# A nanobody against a β-sheet face of CDP-paratose 2-epimerase

An exposed β-sheet mixes nonpolar side chains with charged and polar ones, so a binder has to cover the former without leaving the latter short of water or hydrogen-bond partners. The site on this target, a sequence from bacterial CDP-paratose 2-epimerase, lies mostly on strands and poses that problem.

Target sequence: MHEYYNEIVVPEKIQTVFEFFNTPENLQELMPSFMSFKLLTPGKLETKEGAVFDYIVKVFGIPNRWTTYITDYDPPYSFADIQLKGPNSYWHHVHTFKEVDNGTLVSDHIHYILPFGLIGKLGKAVVMGPLINSLFNHRSKVIKDKFGSV

Starting nanobody (VHH): EVQVVESGGGLVQPGGSLRLSCAASGFSTPFSDLLVAWYRQAPGNQHERVAIILPLGETTYRDSVKGRFTISRDNAKNTGYLQMNSLKSEDTAVYYCATIPLYYDPNTDKYVYWGQGTQVTVSS

This is the structural model for those sequences.
Amino acid sequence: MHEYYNEIVVPEKIQTVFEFFNTPENLQELMPSFMSFKLLTPGKLETKEGAVFDYIVKVFGIPNRWTTYITDYDPPYSFADIQLKGPNSYWHHVHTFKEVDNGTLVSDHIHYILPFGLIGKLGKAVVMGPLINSLFNHRSKVIKDKFGSV
Amino acid sequence: EVQVVESGGGLVQPGGSLRLSCAASGFSTPFSDLLVAWYRQAPGNQHERVAIILPLGETTYRDSVKGRFTISRDNAKNTGYLQMNSLKSEDTAVYYCATIPLYYDPNTDKYVYWGQGTQVTVSS
């Protein structure tokens, strides 16, 4: 089991920041150039406890079906999602938002297990670790561009 | 076939305790890979989630039951539990076990598997 943790402070009110992340359609904006996503769930999406979203996520042009279940929903402070279907054996992502002196602290905490038992320290170091770092570095850049830097 | 069966409901006085059980079978993956949640529905209300336990053991509770209810699992017995202490009249409802596998079944296109429900009645 692996963990990833990231924090960023943005100079915006917690409600504005939460609303951006609470809108599934905005996930596209956070994707780096080697990734894209497409929502498959029809209609107007509502994020809430128990919601299920279906996506096609392309990584280097290779499509993966990804189904997400919202395990926790406490606006504007947090929500969490878990992979029901996708390329990982396990993926649980906790999004946390906290008011701080100069804006909003945005935290991401991920617990994940790679597919196939042979993927361990080497698989993390060579493939998955760099991909996750690249995704969240891009995500941080997009967030700073959108909301500003502190 | 997937089966989810609740048991342990009943009539109890305020302040009393009950333990609900959720037996799950027929999944193509181990029980340890299921999310287990308890929902409840009182007459005239929408169903609401009471508690959830994730495969790695993390738990979340509805605020109204925090400190009184405990969700747990015994993976060796393929069973989830909801220990309900200090019961109040507002806890009266049909309680449903919901199981959510980390494996999507393409034949059913189904994410959540519900039990039949078990009645909990809290009255003096």
């Amino acid at each position: 089991m692996h963990e990833y943790y990231n924090e960023i402070v943005v100079p915006e009110k917690i409600q504005t920041v939460f609303e951006f992340f609470n809108t599934p359609e905005n996930l596209q904006e956070l994707m780096p150039s080697f990734m894209s996503f497409k929502l498959l769930t029809p209609g107007k999406l509502e994020t809430k406890e128990g919601a299920v979203f279906d996506y096609i996520v392309k990584v280097f042009g290779i499509p993966n079906r990804w189904t997400t279940y919202i395990t926790d929903y406490d606006p504007p402070y947090s929500f969490a999602d878990i992979q029901l279907k996708g390329p990982n054996s396990y993926w649980h992502h906790v999004h946390t938002f906290k008011e701080v002196d100069n804006g909003t602290l945005v935290s991401d905490h991920i617990h994940y297990i790679l597919p196939f038992g042979l993927i361990g320290k080497l698989g993390k170091a060579v493939v998955m670790g760099p991909l996750i770092n690249s995704l969240f570095n891009h995500r941080s850049k997009v967030i700073k561009d959108k909301f500003g830097s502190v | 076939e997937v089966q989810v069966v609740e048991s342990g409901g009943g009539l109890v006085q305020p302040g009393g305790s009950l333990r609900l059980s959720c037996a799950a079978s027929g999944f193509s993956t181990p029980f340890s890979d299921l999310l287990v949640a308890w929902y409840r529905q009182a007459p005239g209300n929408q169903h609401e989630r009471v508690a959830i336990i994730l495969p790695l053991g993390e738990t979340t509770y509805r605020d109204s039951v925090k400190g009184r209810f405990t969700i747990s699992r015994d993976n060796a017995k393929n069973t989830g539990y909801l220990q309900m202490n200090s019961l109040k009249s507002e806890d009266t409802a049909v309680y449903y076990c919901a199981t959510i596998p980390l494996y999507y079944d393409p034949n059913t296109d189904k994410y959540v598997y519900w039990g039949q429900g078990t009645q909990v009645t809290v009255s003096s």

All structures here are modeled, and every binding outcome is predicted from them rather than measured. Residues are numbered sequentially along each chain, without an antibody numbering scheme. Each trial makes one mutation in the baseline, meaning the best design so far, and is compared with it.

## CDR2 and CDR3 near target H92 and L84

For the E58L variant, the predicted strength of binding shrinks. In the baseline, E58 of CDR2 forms a hydrogen bond with target H92. Leucine has no side-chain group that can make this bond, which probably accounts for the loss, although the variant cannot be placed reliably on the target.

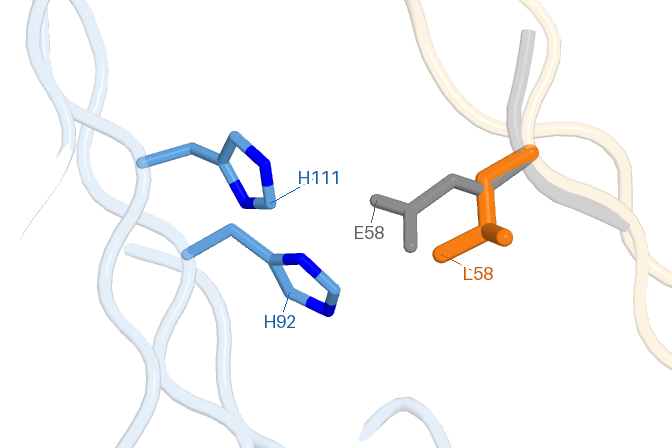
E58L is overlaid on the baseline pose, with the old side chain gray, the new one orange and target H92 and H111 blue. Only one of the repeated predictions is pictured each time, with dashes for its possible hydrogen bonds; a bond that most other predictions lack is treated as absent in the text.

Applied to the baseline, Y103V is predicted to disfavor binding. Y103 of CDR3 only grazes target L84, and the valine variant has no dependable modeled position. So light a contact does little to explain the result, though a β-branched residue may restrict the loop's shape.

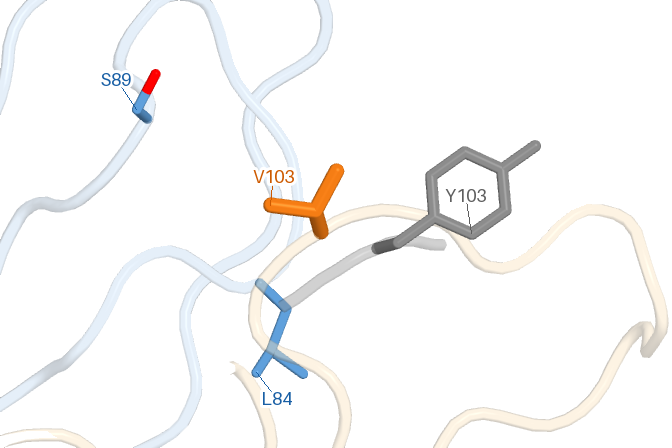
Y103V is laid onto the baseline pose near target L84 and S89.

Should the binder carry L54W, its affinity for the target is expected to fall. L54 of CDR2 rests against target H92. Tryptophan is also hydrophobic, but its rigid double ring may need more room than the sheet allows. How this variant would dock is uncertain, so crowding is only an inference.

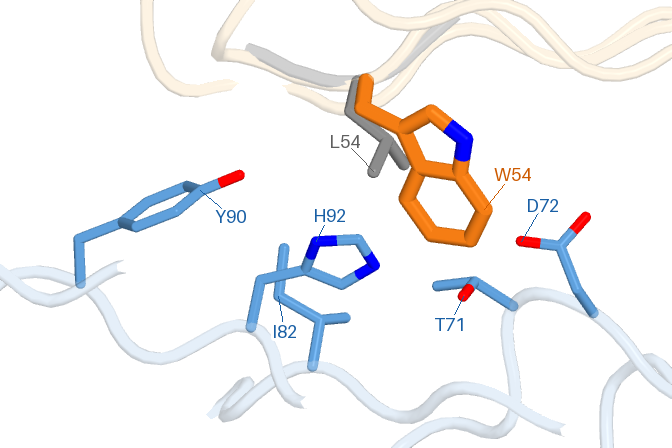
L54W is superimposed on the baseline pose among target T71, D72, I82, Y90 and H92.

## CDR3 across the target's strands

Following L102D, the nanobody is predicted to bind less tightly. Binder L102 lies against target I82 and Y90, whereas the aspartate variant yields no trustworthy arrangement. A carboxylate is costly to remove from water, and these largely nonpolar neighbors probably offer little in return.

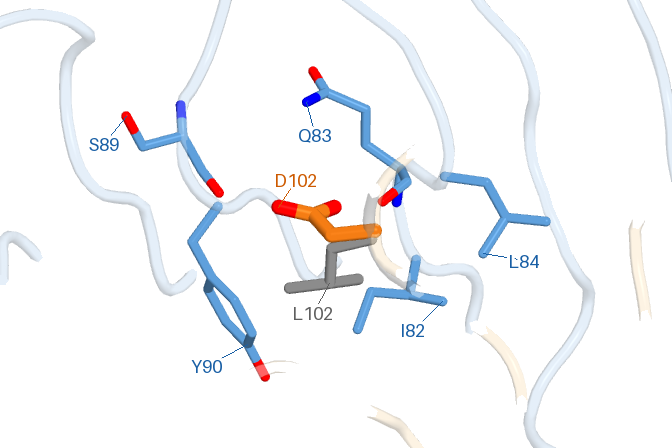
L102D is overlaid on the baseline pose beside target I82, L84 and Y90.

For the I100M variant, modeled binding weakens. Binder I100 sits against target Y69 and L84, and the contacts of methionine cannot be assigned with confidence. Both residues are nonpolar, which suggests that shape matters: compact, branched isoleucine may fit where a longer, more flexible chain does not.

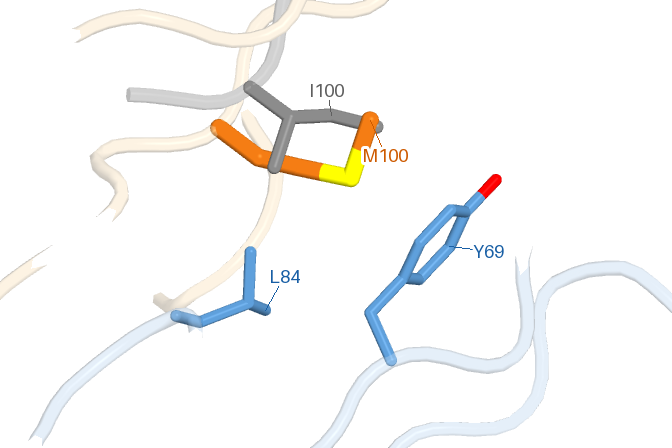
I100M is shown with target Y69 and L84.

Introduced into the baseline, Y111M disfavors binding in the model. Binder Y111 spans target V52, T67 and L84. The variant's placement is unresolved, but a thin methionine chain would plausibly cover less of this patch than a broad aromatic ring. The starting design is still the baseline.

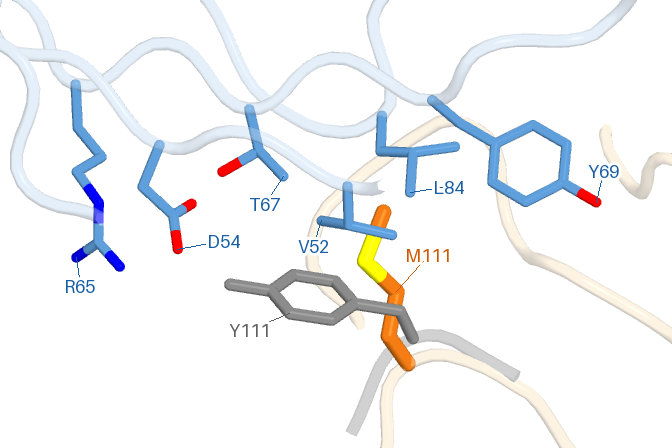
Y111M is laid onto the baseline pose near target V52, T67, Y69 and L84.

Should the binder carry Y103N, its predicted affinity rises sharply. Where tyrosine only brushes target L84, N103 forms a backbone-to-backbone hydrogen bond with it, and the binder's neighboring L102 and Y104 also gain contact with L84. Because the new bond uses main-chain atoms, the side chain probably acts indirectly. Asparagine readily adopts turn conformations that most residues find strained, and may let CDR3 settle against the strand. Y103N is carried forward into the baseline.

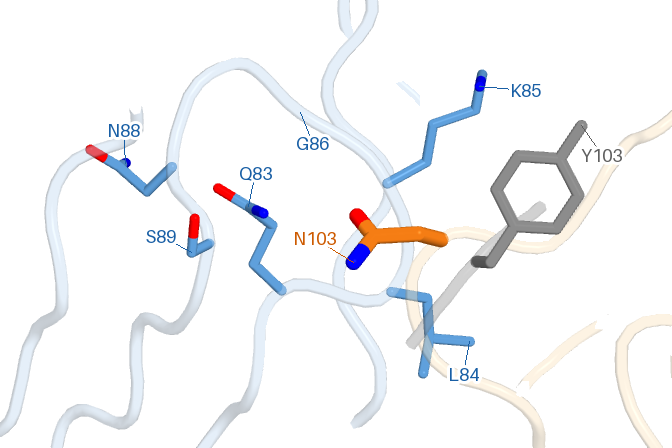
Y103N is shown beside target Q83, L84, K85, G86, N88 and S89.

## The patch around target I82, Y90 and H92

Following L54I, the nanobody is expected to bind far less tightly. Binder L54 leans on target H92, while the isoleucine variant has no well-defined binding mode. The two side chains are isomers, so size cannot explain the difference. Moving the branch next to the backbone may spoil the fit or disturb CDR2.

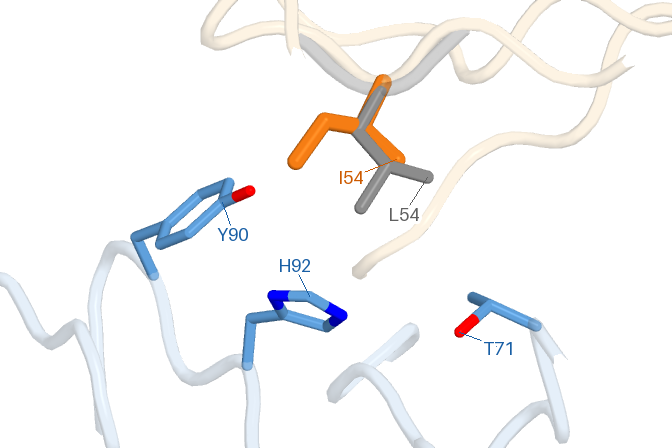
L54I is superimposed on the baseline pose with target T71, Y90 and H92.

For the L102H variant, computed binding strength drops. Histidine keeps the contacts with target I82 and Y90 and adds a hydrogen bond to the backbone of target Q83, but loses leucine's contact with target L84. Binder Y104 also gains a main-chain hydrogen bond with L84. These bonds apparently fail to make up for replacing the leucine. Together with L102D, this suggests a preference for a nonpolar side chain here.

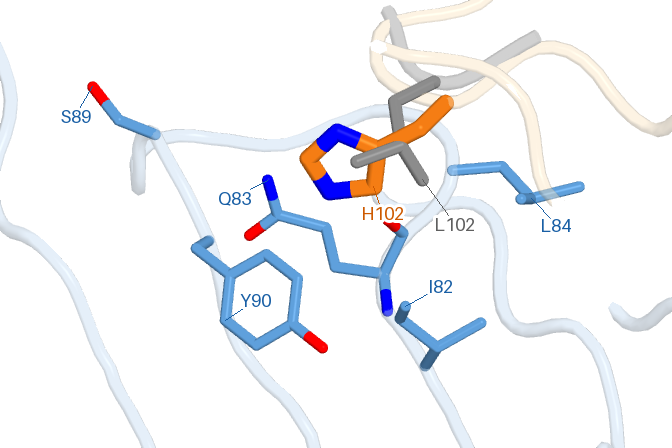
L102H is shown among target I82, Q83, L84, S89 and Y90.

Applied to the baseline, L54S is predicted to disfavor binding strongly. Serine is small and polar, and probably cannot replace leucine's contact with target H92, though the modeled complex is too uncertain to confirm this. With larger, smaller and differently branched residues all ranking lower, binder position 54 seems to need both leucine's size and its shape.

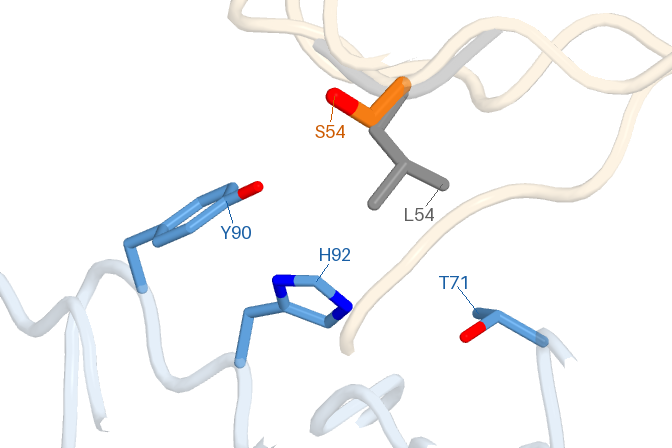
L54S is overlaid on the baseline pose near target T71, Y90 and H92.

## The CDR3 backbone beside target L84

Should the binder carry N103R, its affinity is expected to fall steeply. N103 makes the main-chain hydrogen bond to target L84, and the arginine variant cannot be positioned with any assurance. Arginine has the same backbone groups, so the loss may reflect its length, charge or conformational preferences.

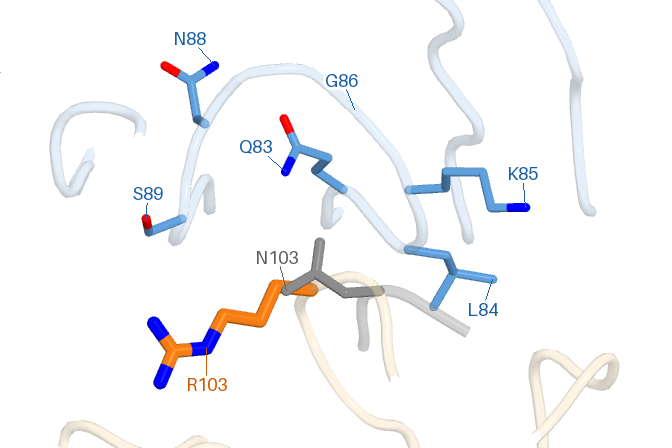
N103R is shown with target Q83, L84, K85, G86, N88 and S89.

Following N103L, the nanobody is predicted to bind much less tightly. No reliable model shows whether the bond to target L84 survives. Leucine is roughly asparagine's shape but lacks its amide. Since tyrosine, valine and arginine also rank below asparagine, the loop probably benefits from a small polar residue suited to turns. The baseline keeps N103.

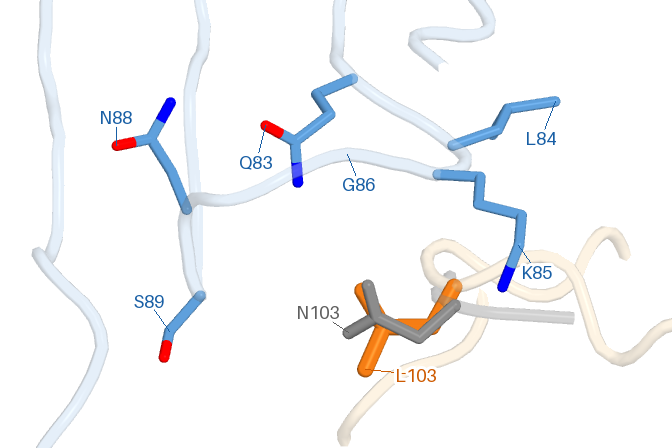
N103L is laid onto the baseline pose beside target Q83, L84, K85 and N88.

## Contacts with target D72, K85 and Y69

For the T60R variant, the predicted strength of binding stays about the same. T60 of CDR2 touches target D72 and hydrogen-bonds to it. Arginine keeps the contact and substitutes a salt bridge. The cost of desolvating and ordering a long side chain may cancel the attraction, particularly as D72 already pairs with binder R49. T60 remains in the baseline.

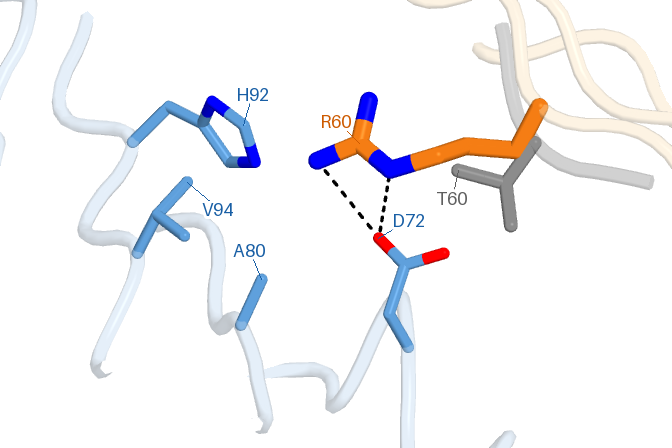
T60R is shown near target D72, A80, H92 and V94.

Introduced into the baseline, Y104P favors binding in the model. Y104 of CDR3 contacts target T67, L84 and K85. Proline keeps L84 and K85 and gives up T67, while binder Y111 regains the contacts with T67 and L84 that it has in the starting design. Proline restricts the backbone, so it may hold the loop in a suitable shape while leaving more room for Y111. Y104P joins the baseline.

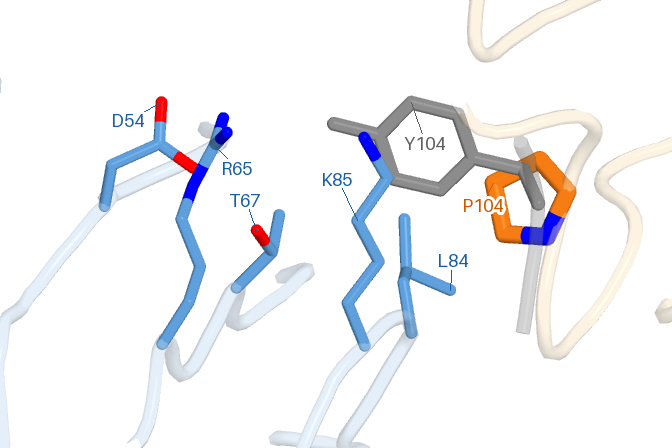
Y104P is shown with target D54, R65, T67, L84 and K85.

Should the binder carry L35T, its computed affinity falls. L35 of CDR1 nestles against target Y69 and I82, whereas threonine loses Y69 and only just reaches I82. Binder L54 gains a contact with target T71, but this seems not to compensate for a shorter, more polar residue over a hydrophobic patch. L35 is retained.

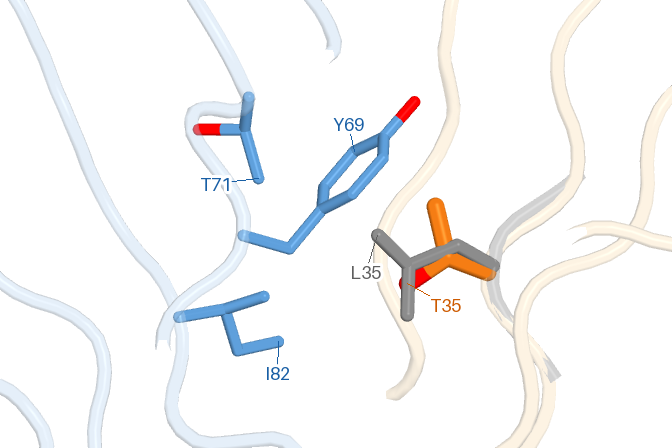
L35T is shown beside target Y69, T71 and I82.

## The interface as a whole

The best design overall carries Y103N and Y104P. It is predicted to bind far better than the starting nanobody, and its interface is modeled with moderate confidence.

Final nanobody: EVQVVESGGGLVQPGGSLRLSCAASGFSTPFSDLLVAWYRQAPGNQHERVAIILPLGETTYRDSVKGRFTISRDNAKNTGYLQMNSLKSEDTAVYYCATIPLNPDPNTDKYVYWGQGTQVTVSS

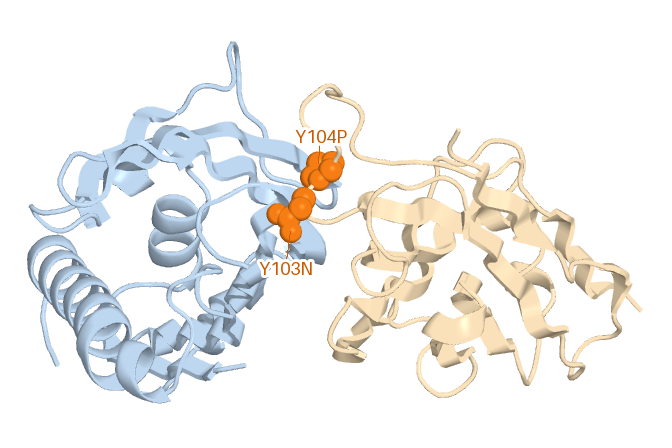
The final complex has the target in pale blue and the binder in pale orange, with the side chains from Y103N and Y104P as orange spheres.

The predictions favor a binder that covers target Y69, I82, L84 and Y90 with closely fitting nonpolar side chains: leucine at binder positions 35 and 102, and isoleucine at 100. They also favor leucine at 54 against target H92, and tyrosine at 111 across target V52, T67 and L84. In CDR3, asparagine at 103 and proline at 104 are preferred, probably because they shape the backbone alongside target L84 and K85.

Among the polar contacts, binder position 58 appears to need a hydrogen-bond partner for target H92, while 60 accepts either threonine or arginine opposite target D72. In the framework, Y39 hydrogen-bonds to target E49, and R49 forms salt bridges with target E49 and D72, although no trial tests either position.

The predictions argue against polar replacements at binder positions 35, 54 and 102, methionine at 100 or 111, leucine at 58, and bulky or hydrophobic residues at 103. Even an exchange between hydrophobic residues calls for caution at 54 and 100, where the target seems to select for shape as well as chemistry.